Q: The target is a tRNA-binding protein, with this sequence: MDLRTGIILEVEEFSEMRKPSYKIHVDFGPVIGKLWSSAQITNYSRAQLIGRTVVGAVNLGDKTLPTGFVSQFLVLGSLDPDGTVRLLELPEGVLPGSMVA

The starting minibinder is: GEEEDEEYDPQERRLALFLLRAALRRAKREGGEEARKKVKAFKKMIRLAKKGKMRRAKKAMRAFAARFGEPVIFAVNAYS

Co-folded model of the target and the binder:
Amino acid sequence: MDLRTGIILEVEEFSEMRKPSYKIHVDFGPVIGKLWSSAQITNYSRAQLIGRTVVGAVNLGDKTLPTGFVSQFLVLGSLDPDGTVRLLELPEGVLPGSMVA
Amino acid sequence: GEEEDEEYDPQERRLALFLLRAALRRAKREGGEEARKKVKAFKKMIRLAKKGKMRRAKKAMRAFAARFGEPVIFAVNAYS
């Protein structure tokens, strides 16, 4: 299991999805590179997401969704009791591509 | 619209087993009555994930969070 930190560079609406979601482009540093995924995190604004550090599982392979979108990593968050999700919070200055052990 | 309810997801399954086994070990170390209830809940989630029943496993994770007031860390990816 390879869990890495990455910085959100871009956030796009994902209107083809049945549930509210975003496409996110994340920089996992120079070794891993930039990857795309999608997440049910529309409780955040784009301004709250761009520049945010997230944790992703980057070694599980790609998944092509029925929409044709290719998800390249799983993004971690909390599954709250009321169905909302929260992304993990990381200290300022954590470098992209940092290992989570 | 319910075909995705039992959709197998090998990536989510691998992540779930990794995270839930760590959570189970932590709950076993806590000991006591509340921890025993958590151990039972994590074993159920692991059983569901082993069977590839990921929608039900995630439902069980949310039920755990509601019952114990503790969120479960997992994938929040959009698939449908």
């Amino acid at each position: 299991m390879d869990l890495r930190t990455g910085i959100i560079l871009e956030v796009e609406e994902f209107s083809e999805m049945r549930k509210p979601s975003y496409k996110i482009h994340v920089d996992f540093g120079p070794v891993i590179g930039k990857l795309w995924s999608s997440a049910q995190i529309t409780n955040y604004s784009r301004a709250q997401l761009i520049g945010r550090t997230v944790v992703g599982a980057v070694n599980l392979g790609d998944k092509t969704l029925p929409t044709g979108f290719v998800s390249q990593f799983l993004v971690l968050g909390s599954l709250d009791p009321d169905g909302t999700v929260r992304l993990l919070e990381l200290p300022e200055g954590v470098l992209p591509g940092s290992m989570v052990a | 619209g319910e075909e995705e309810d039992e959709e197998y997801d090998p990536q989510e399954r691998r992540l779930a087993l990794f995270l839930l086994r760590a959570a189970l070990r932590r709950a076993k170390r806590e000991g006591g009555e509340e921890a025993r209830k958590k151990v039972k809940a994590f074993k159920k989630m692991i059983r569901l994930a082993k069977k590839g029943k990921m929608r039900r496993a995630k439902k069980a994770m949310r039920a755990f969070a509601a019952r114990f007031g503790e969120p479960v860390i997992f994938a929040v990816n959009a698939y449908s």

Every structure and binding outcome here comes from computation, not experiment.

How does the binder mutant F18→Y/I73→P fare?

A: The modelled interface deteriorates, so the starting design remains the template. In helix 1, tyrosine keeps phenylalanine's contact with target M1. Loop residue I73 rests against target L76, G77, S78 and L88, whereas proline only grazes G77 and S78. That lost packing is the likelier cause, though the mutations come together.

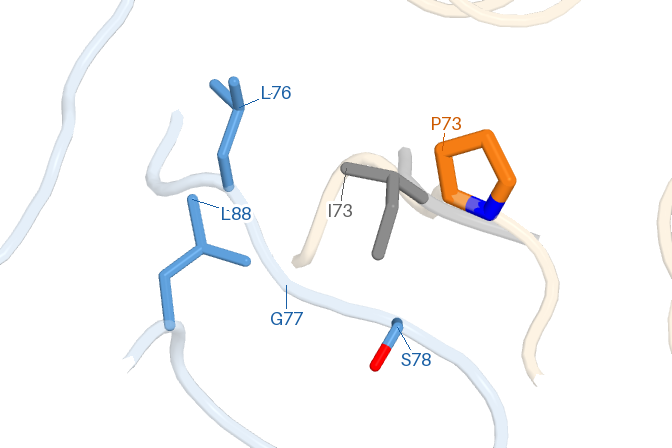
Binder I73→P is shown with the old side chain gray, the new one orange, and target L76, G77, S78 and L88 blue. These views use one predicted model apiece and draw its polar contacts as dashes; the text goes by what most predictions agree on, which may be fewer bonds.

Q: What about F74→V, in the same loop?

A: It performs about the same in silico and is not kept. Valine preserves both the backbone hydrogen bond to target G77 and the packing against target L79, suggesting that the aromatic ring is dispensable.

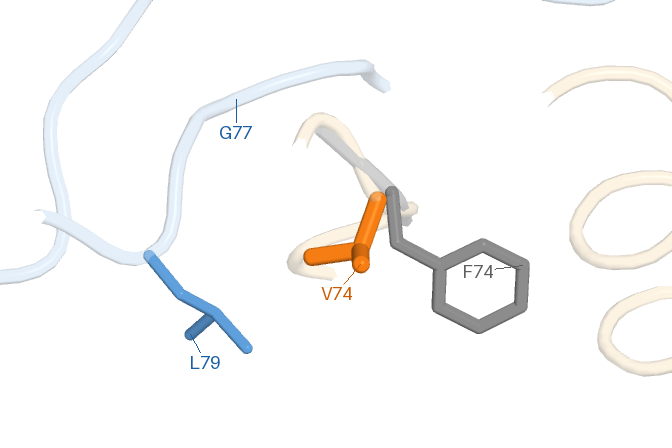
Binder F74→V appears with target G77 and L79.

Q: What happens with G1→W/E4→Y, at the binder's N-terminus?

A: This pair is expected to hurt, and the template stays. Neither position holds a steady contact with the target before or after, so the contacts do not explain the result.

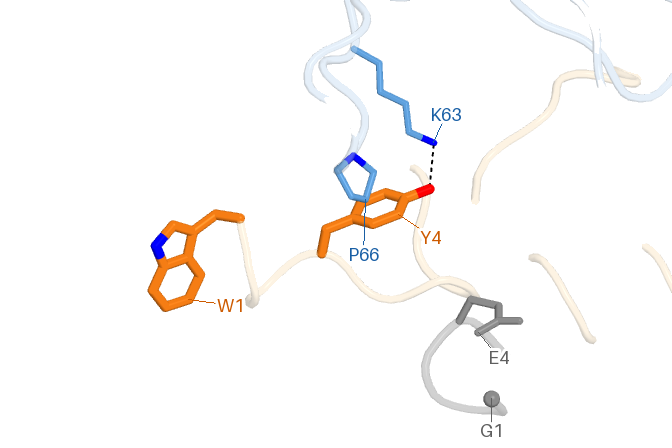
Binder G1→W/E4→Y is drawn with target K63 and P66, the old binder overlaid on the new pose.

Q: And F74→S/Y79→I, both in the C-terminal loop?

A: The modelled interface improves, and this mutant becomes the template. Serine retains the backbone bond to target G77 and the contact with target L79. Binder Y79 lies against target K63 and L65, while isoleucine leaves them and merely brushes target M17 and Q40.

Elsewhere, binder L15 gains target A57 and binder P71 gains target D80, although binder R62 and I73 lose some packing. The loop may be settling differently, but neither mutation can take the credit alone.

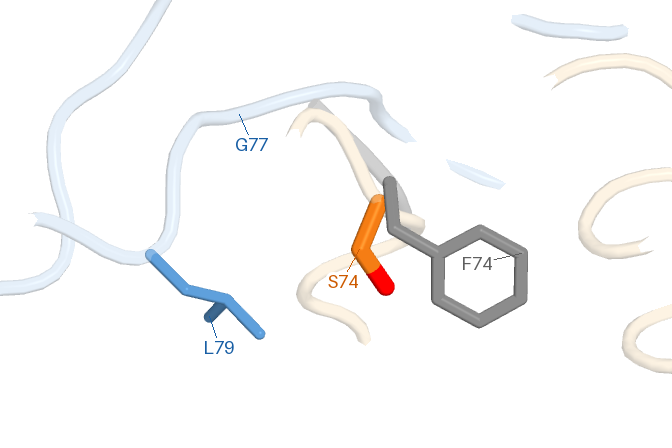
Binder F74→S is shown beside target G77 and L79.

Q: What does A65→F do in helix 3?

A: It outperforms the template in silico and is carried forward. Alanine hardly reaches target L79, D80 and P81, but phenylalanine packs against D80 and P81. An aromatic face suits a proline ring, which plausibly explains the gain.

The neighbouring contacts shift too. Binder K58 and R62 now meet target L79, and R62 hydrogen-bonds to the backbone of target P81. In exchange, binder M61 leaves target L79, binder P71 leaves target D80, and binder L15 leaves target L76.

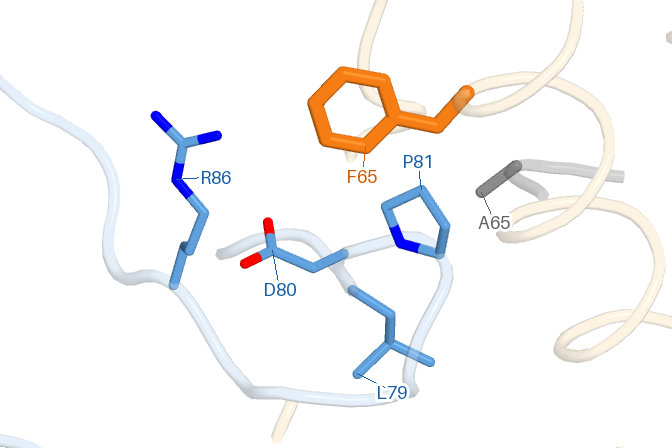
Binder A65→F appears with target L79, D80, P81 and R86.

Q: How about K58→W/R62→H, on that same helix?

A: The modelled interface deteriorates sharply, so both are dropped. Tryptophan loses lysine's contact with target L79 and finds no steady replacement. Histidine still touches L79, but gives up arginine's packing on target P81 and G83 and its bond to the P81 backbone. Long, flexible side chains may follow this surface better than these rings do.

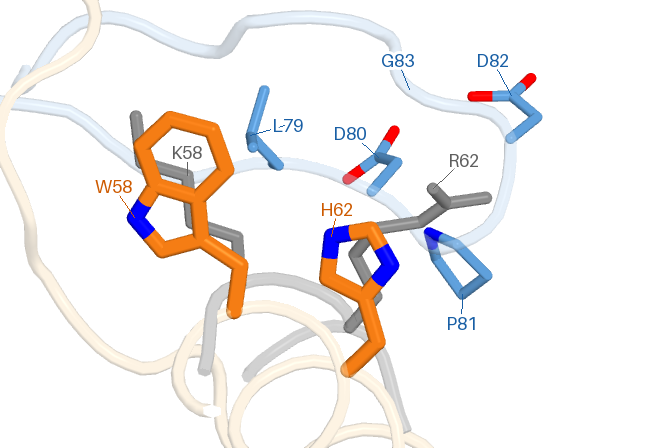
Binder K58→W/R62→H is drawn with target L79 through G83.

Q: What comes of F65→V/I73→T?

A: This mutant underperforms badly in silico and is set aside. Valine reaches target P81 but no longer D80. Threonine keeps isoleucine's contacts with target L76 and L88, though it offers those leucines a smaller, more polar surface. Binder Q11 also loses its bond to the backbone of target D62. Poorer nonpolar packing at either mutated site could be responsible.

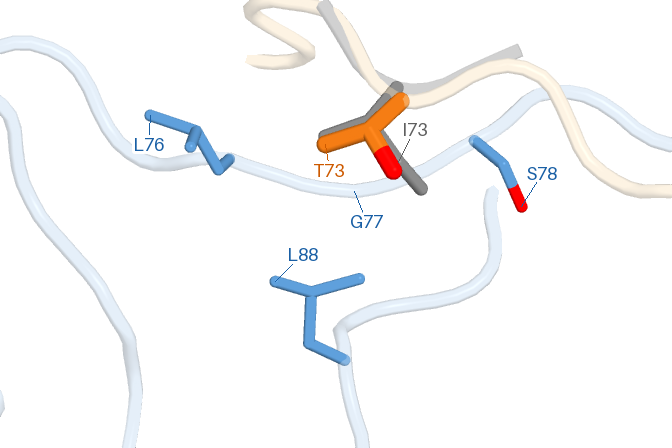
Binder I73→T is shown with target L76, G77, S78 and L88.

Q: And the loop mutations V72→P/N77→M?

A: They are expected to hurt a great deal, and the template stands. Binder N77 hydrogen-bonds to target S37 and the backbone of target F73 and V75, while packing on target L74. Methionine lacks the amide for those bonds and only skims the surface. Proline loses valine's already faint contacts, and neighbouring binder I73 comes away from target L76 and L88. Both the missing bonds and a constrained backbone could contribute.

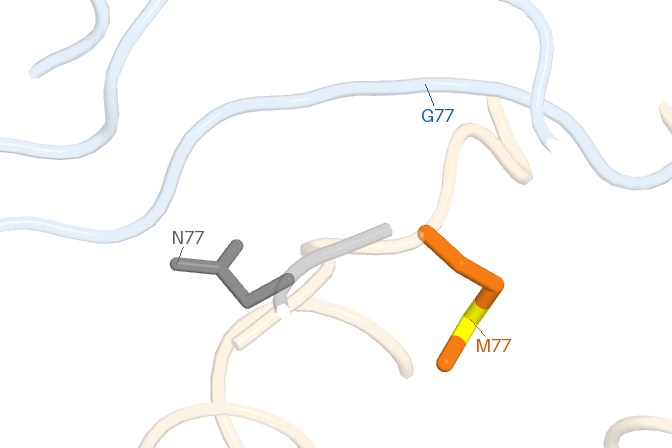
Binder N77→M appears with target G77, the old binder overlaid on the new pose.

Q: What is the prediction for R14→E/S74→V?

A: The modelled interface is essentially unchanged in quality, so neither is adopted. In helix 1, glutamate largely loses arginine's contact with target L60. Valine keeps the bond to target G77, as phenylalanine and serine do, which makes sense for a bond between main chains.

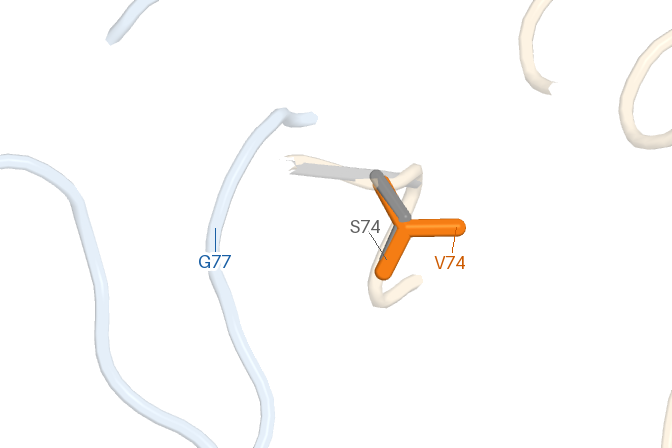
Binder S74→V is drawn beside target G77.

Q: How does E12→Q/F18→Y do, within helix 1?

A: It matches the template in silico without replacing it. Glutamine settles against target L74, which glutamate scarcely reaches, and tyrosine stays on target M1. The salt bridge from binder D9 to target K63 disappears. Tolerance of tyrosine here points further toward proline as the trouble in F18→Y/I73→P.

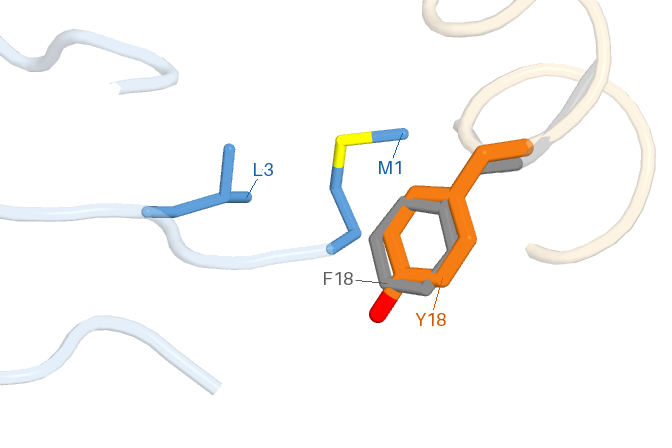
Binder F18→Y is shown with target M1 and L3.

Q: And with a different partner, as P10→E/F18→Y?

A: That is expected neither to help nor to hurt, and is not kept. Binder position 10 has no stable target contact with either side chain, and tyrosine again meets target M1. Binder Q11 loses its bond to target D62 and binder R14 leaves target L60, so those contacts appear to matter little.

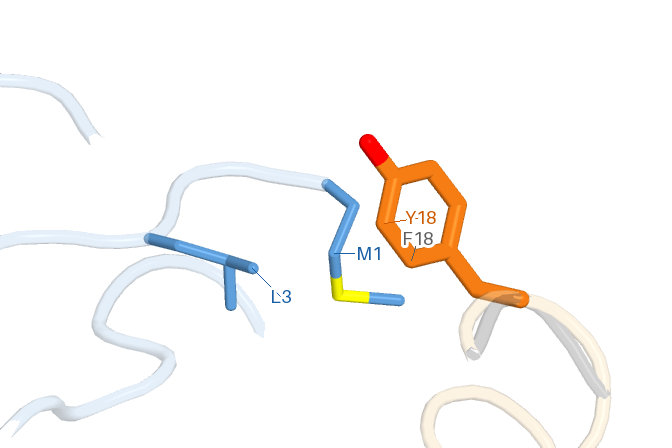
Target M1 and L3 are drawn alongside binder F18→Y.

Q: What about V72→M/A75→W, in the C-terminal loop?

A: A large deterioration of the modelled interface rules this mutant out. Methionine, like valine, makes only glancing contact. Alanine sits against target L74, yet the much larger tryptophan hardly engages target L74, V75 or L76. Binder L19 also loses target L76, and binder V76 loses target S78. Possibly the indole cannot fit where the loop runs close to the target strand, though its effect is not isolated.

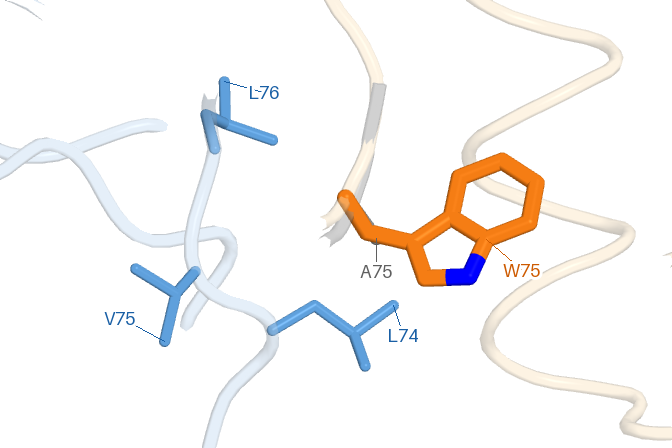
Binder A75→W appears with target L74, V75 and L76.

Q: What does R62→G do by itself?

A: It underperforms in silico, so arginine stays. Glycine gives up the packing on target L79, P81 and G83, along with the hydrogen bond to the P81 backbone. No other contacts change, which suggests that this side chain contributes directly, although glycine may also loosen the helix.

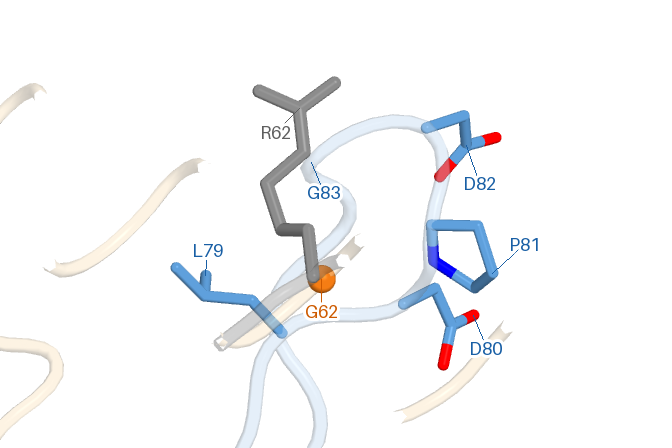
Binder R62→G is shown with target L79 through G83.

Q: How does F65→M/V72→S compare?

A: It is expected to hurt severely and is discarded. In the template, F65 lies on target D80 and P81, while V72 only brushes the target. The mutant cannot be placed on the target with confidence, so there are no reliable new contacts to explain the loss.

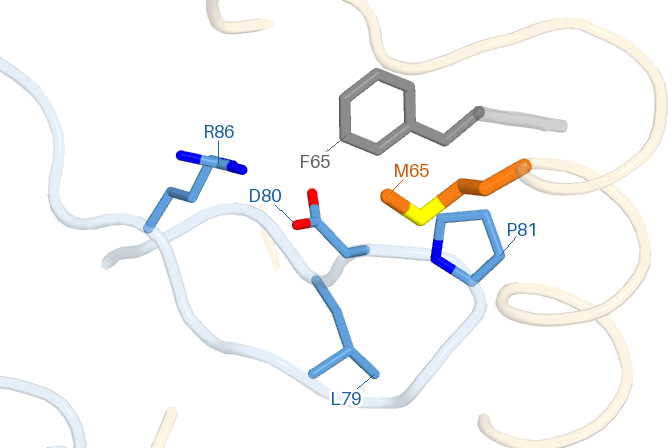
Binder F65→M is drawn with target L79, D80, P81 and R86.

Q: And R62→M/N77→S?

A: The modelled interface holds about level, and the template is retained. Methionine lacks arginine's hydrogen bond but covers target L79, P81, D82 and G83. Given the histidine and glycine results, reach and packing seem more important here than charge.

Serine keeps the bonds to target S37 and the V75 backbone, plus the contact with target L74, while losing the bond to target F73. The backbone of binder A78 gains a bond to target S38. A small polar residue can apparently do much of asparagine's job.

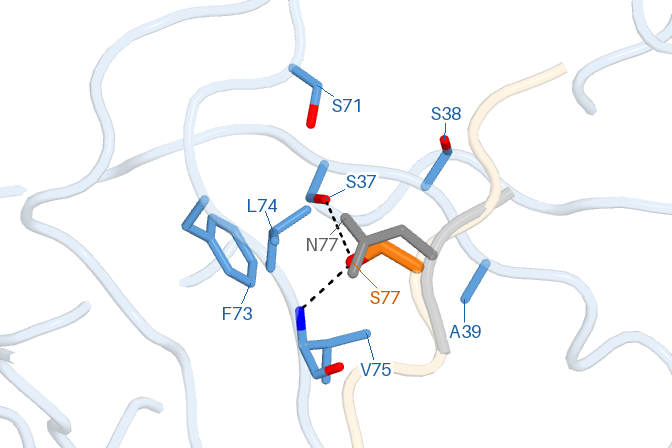
Binder N77→S appears with target S37, S38, A39, S71, F73, L74 and V75.

Q: What happens with D9→V/Q11→I, around the start of helix 1?

A: It ties with the template in silico and is not adopted. Valine loses the salt bridge to target K63. Isoleucine cannot make glutamine's bonds to the backbone of target L60, G61 and D62, but packs on target L60 and L74. Binder Y8 also gains target K63 and L74, so new packing may offset the lost polar contacts.

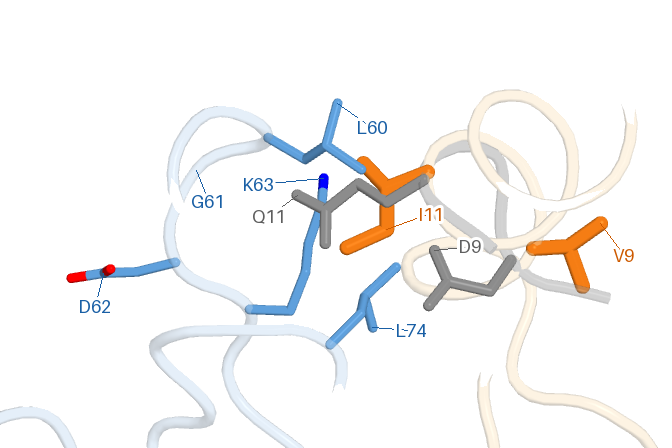
Binder D9→V/Q11→I is shown with target L60, G61, D62, K63 and L74.

Q: Which design is best overall?

A: The template carrying A65→F/F74→S/Y79→I, which far outperforms the starting design in silico and has a confidently predicted interface. Its sequence is: GEEEDEEYDPQERRLALFLLRAALRRAKREGGEEARKKVKAFKKMIRLAKKGKMRRAKKAMRAFFARFGEPVISAVNAIS

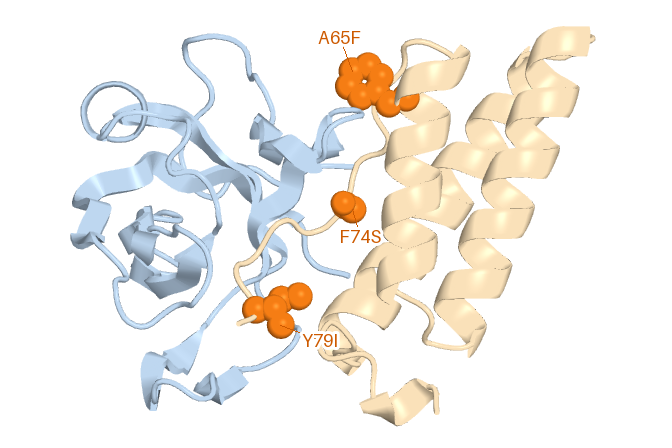
The whole final complex shows the target in pale blue and the binder in pale orange, with side chains that differ from the start as orange spheres.

Q: So what does this target want from a binder?

A: The predictions favor a binder loop lying along the target's strands, with main-chain bonds from binder positions 74, 76 and 78 to target G77, V75 and S38. Within that loop, they favor a hydrophobic residue like isoleucine at 73, a small one at 75 and a compact hydrogen-bonding one at 77, though these preferences are inferred from paired mutations. Position 74 accepts varied side chains.

On helix 3, they favor phenylalanine at 65 against target D80 and P81, and a long, flexible side chain at 62 reaching across target L79 to G83. Helix 1 covers target M1, L60 and L74, and several of its polar contacts appear replaceable.

The mutants that fare worse suggest avoiding proline at binder 72 or 73, bulk at 75, a nonpolar residue at 77, and smaller side chains at 62 or 65 that cannot cover the target surface around P81.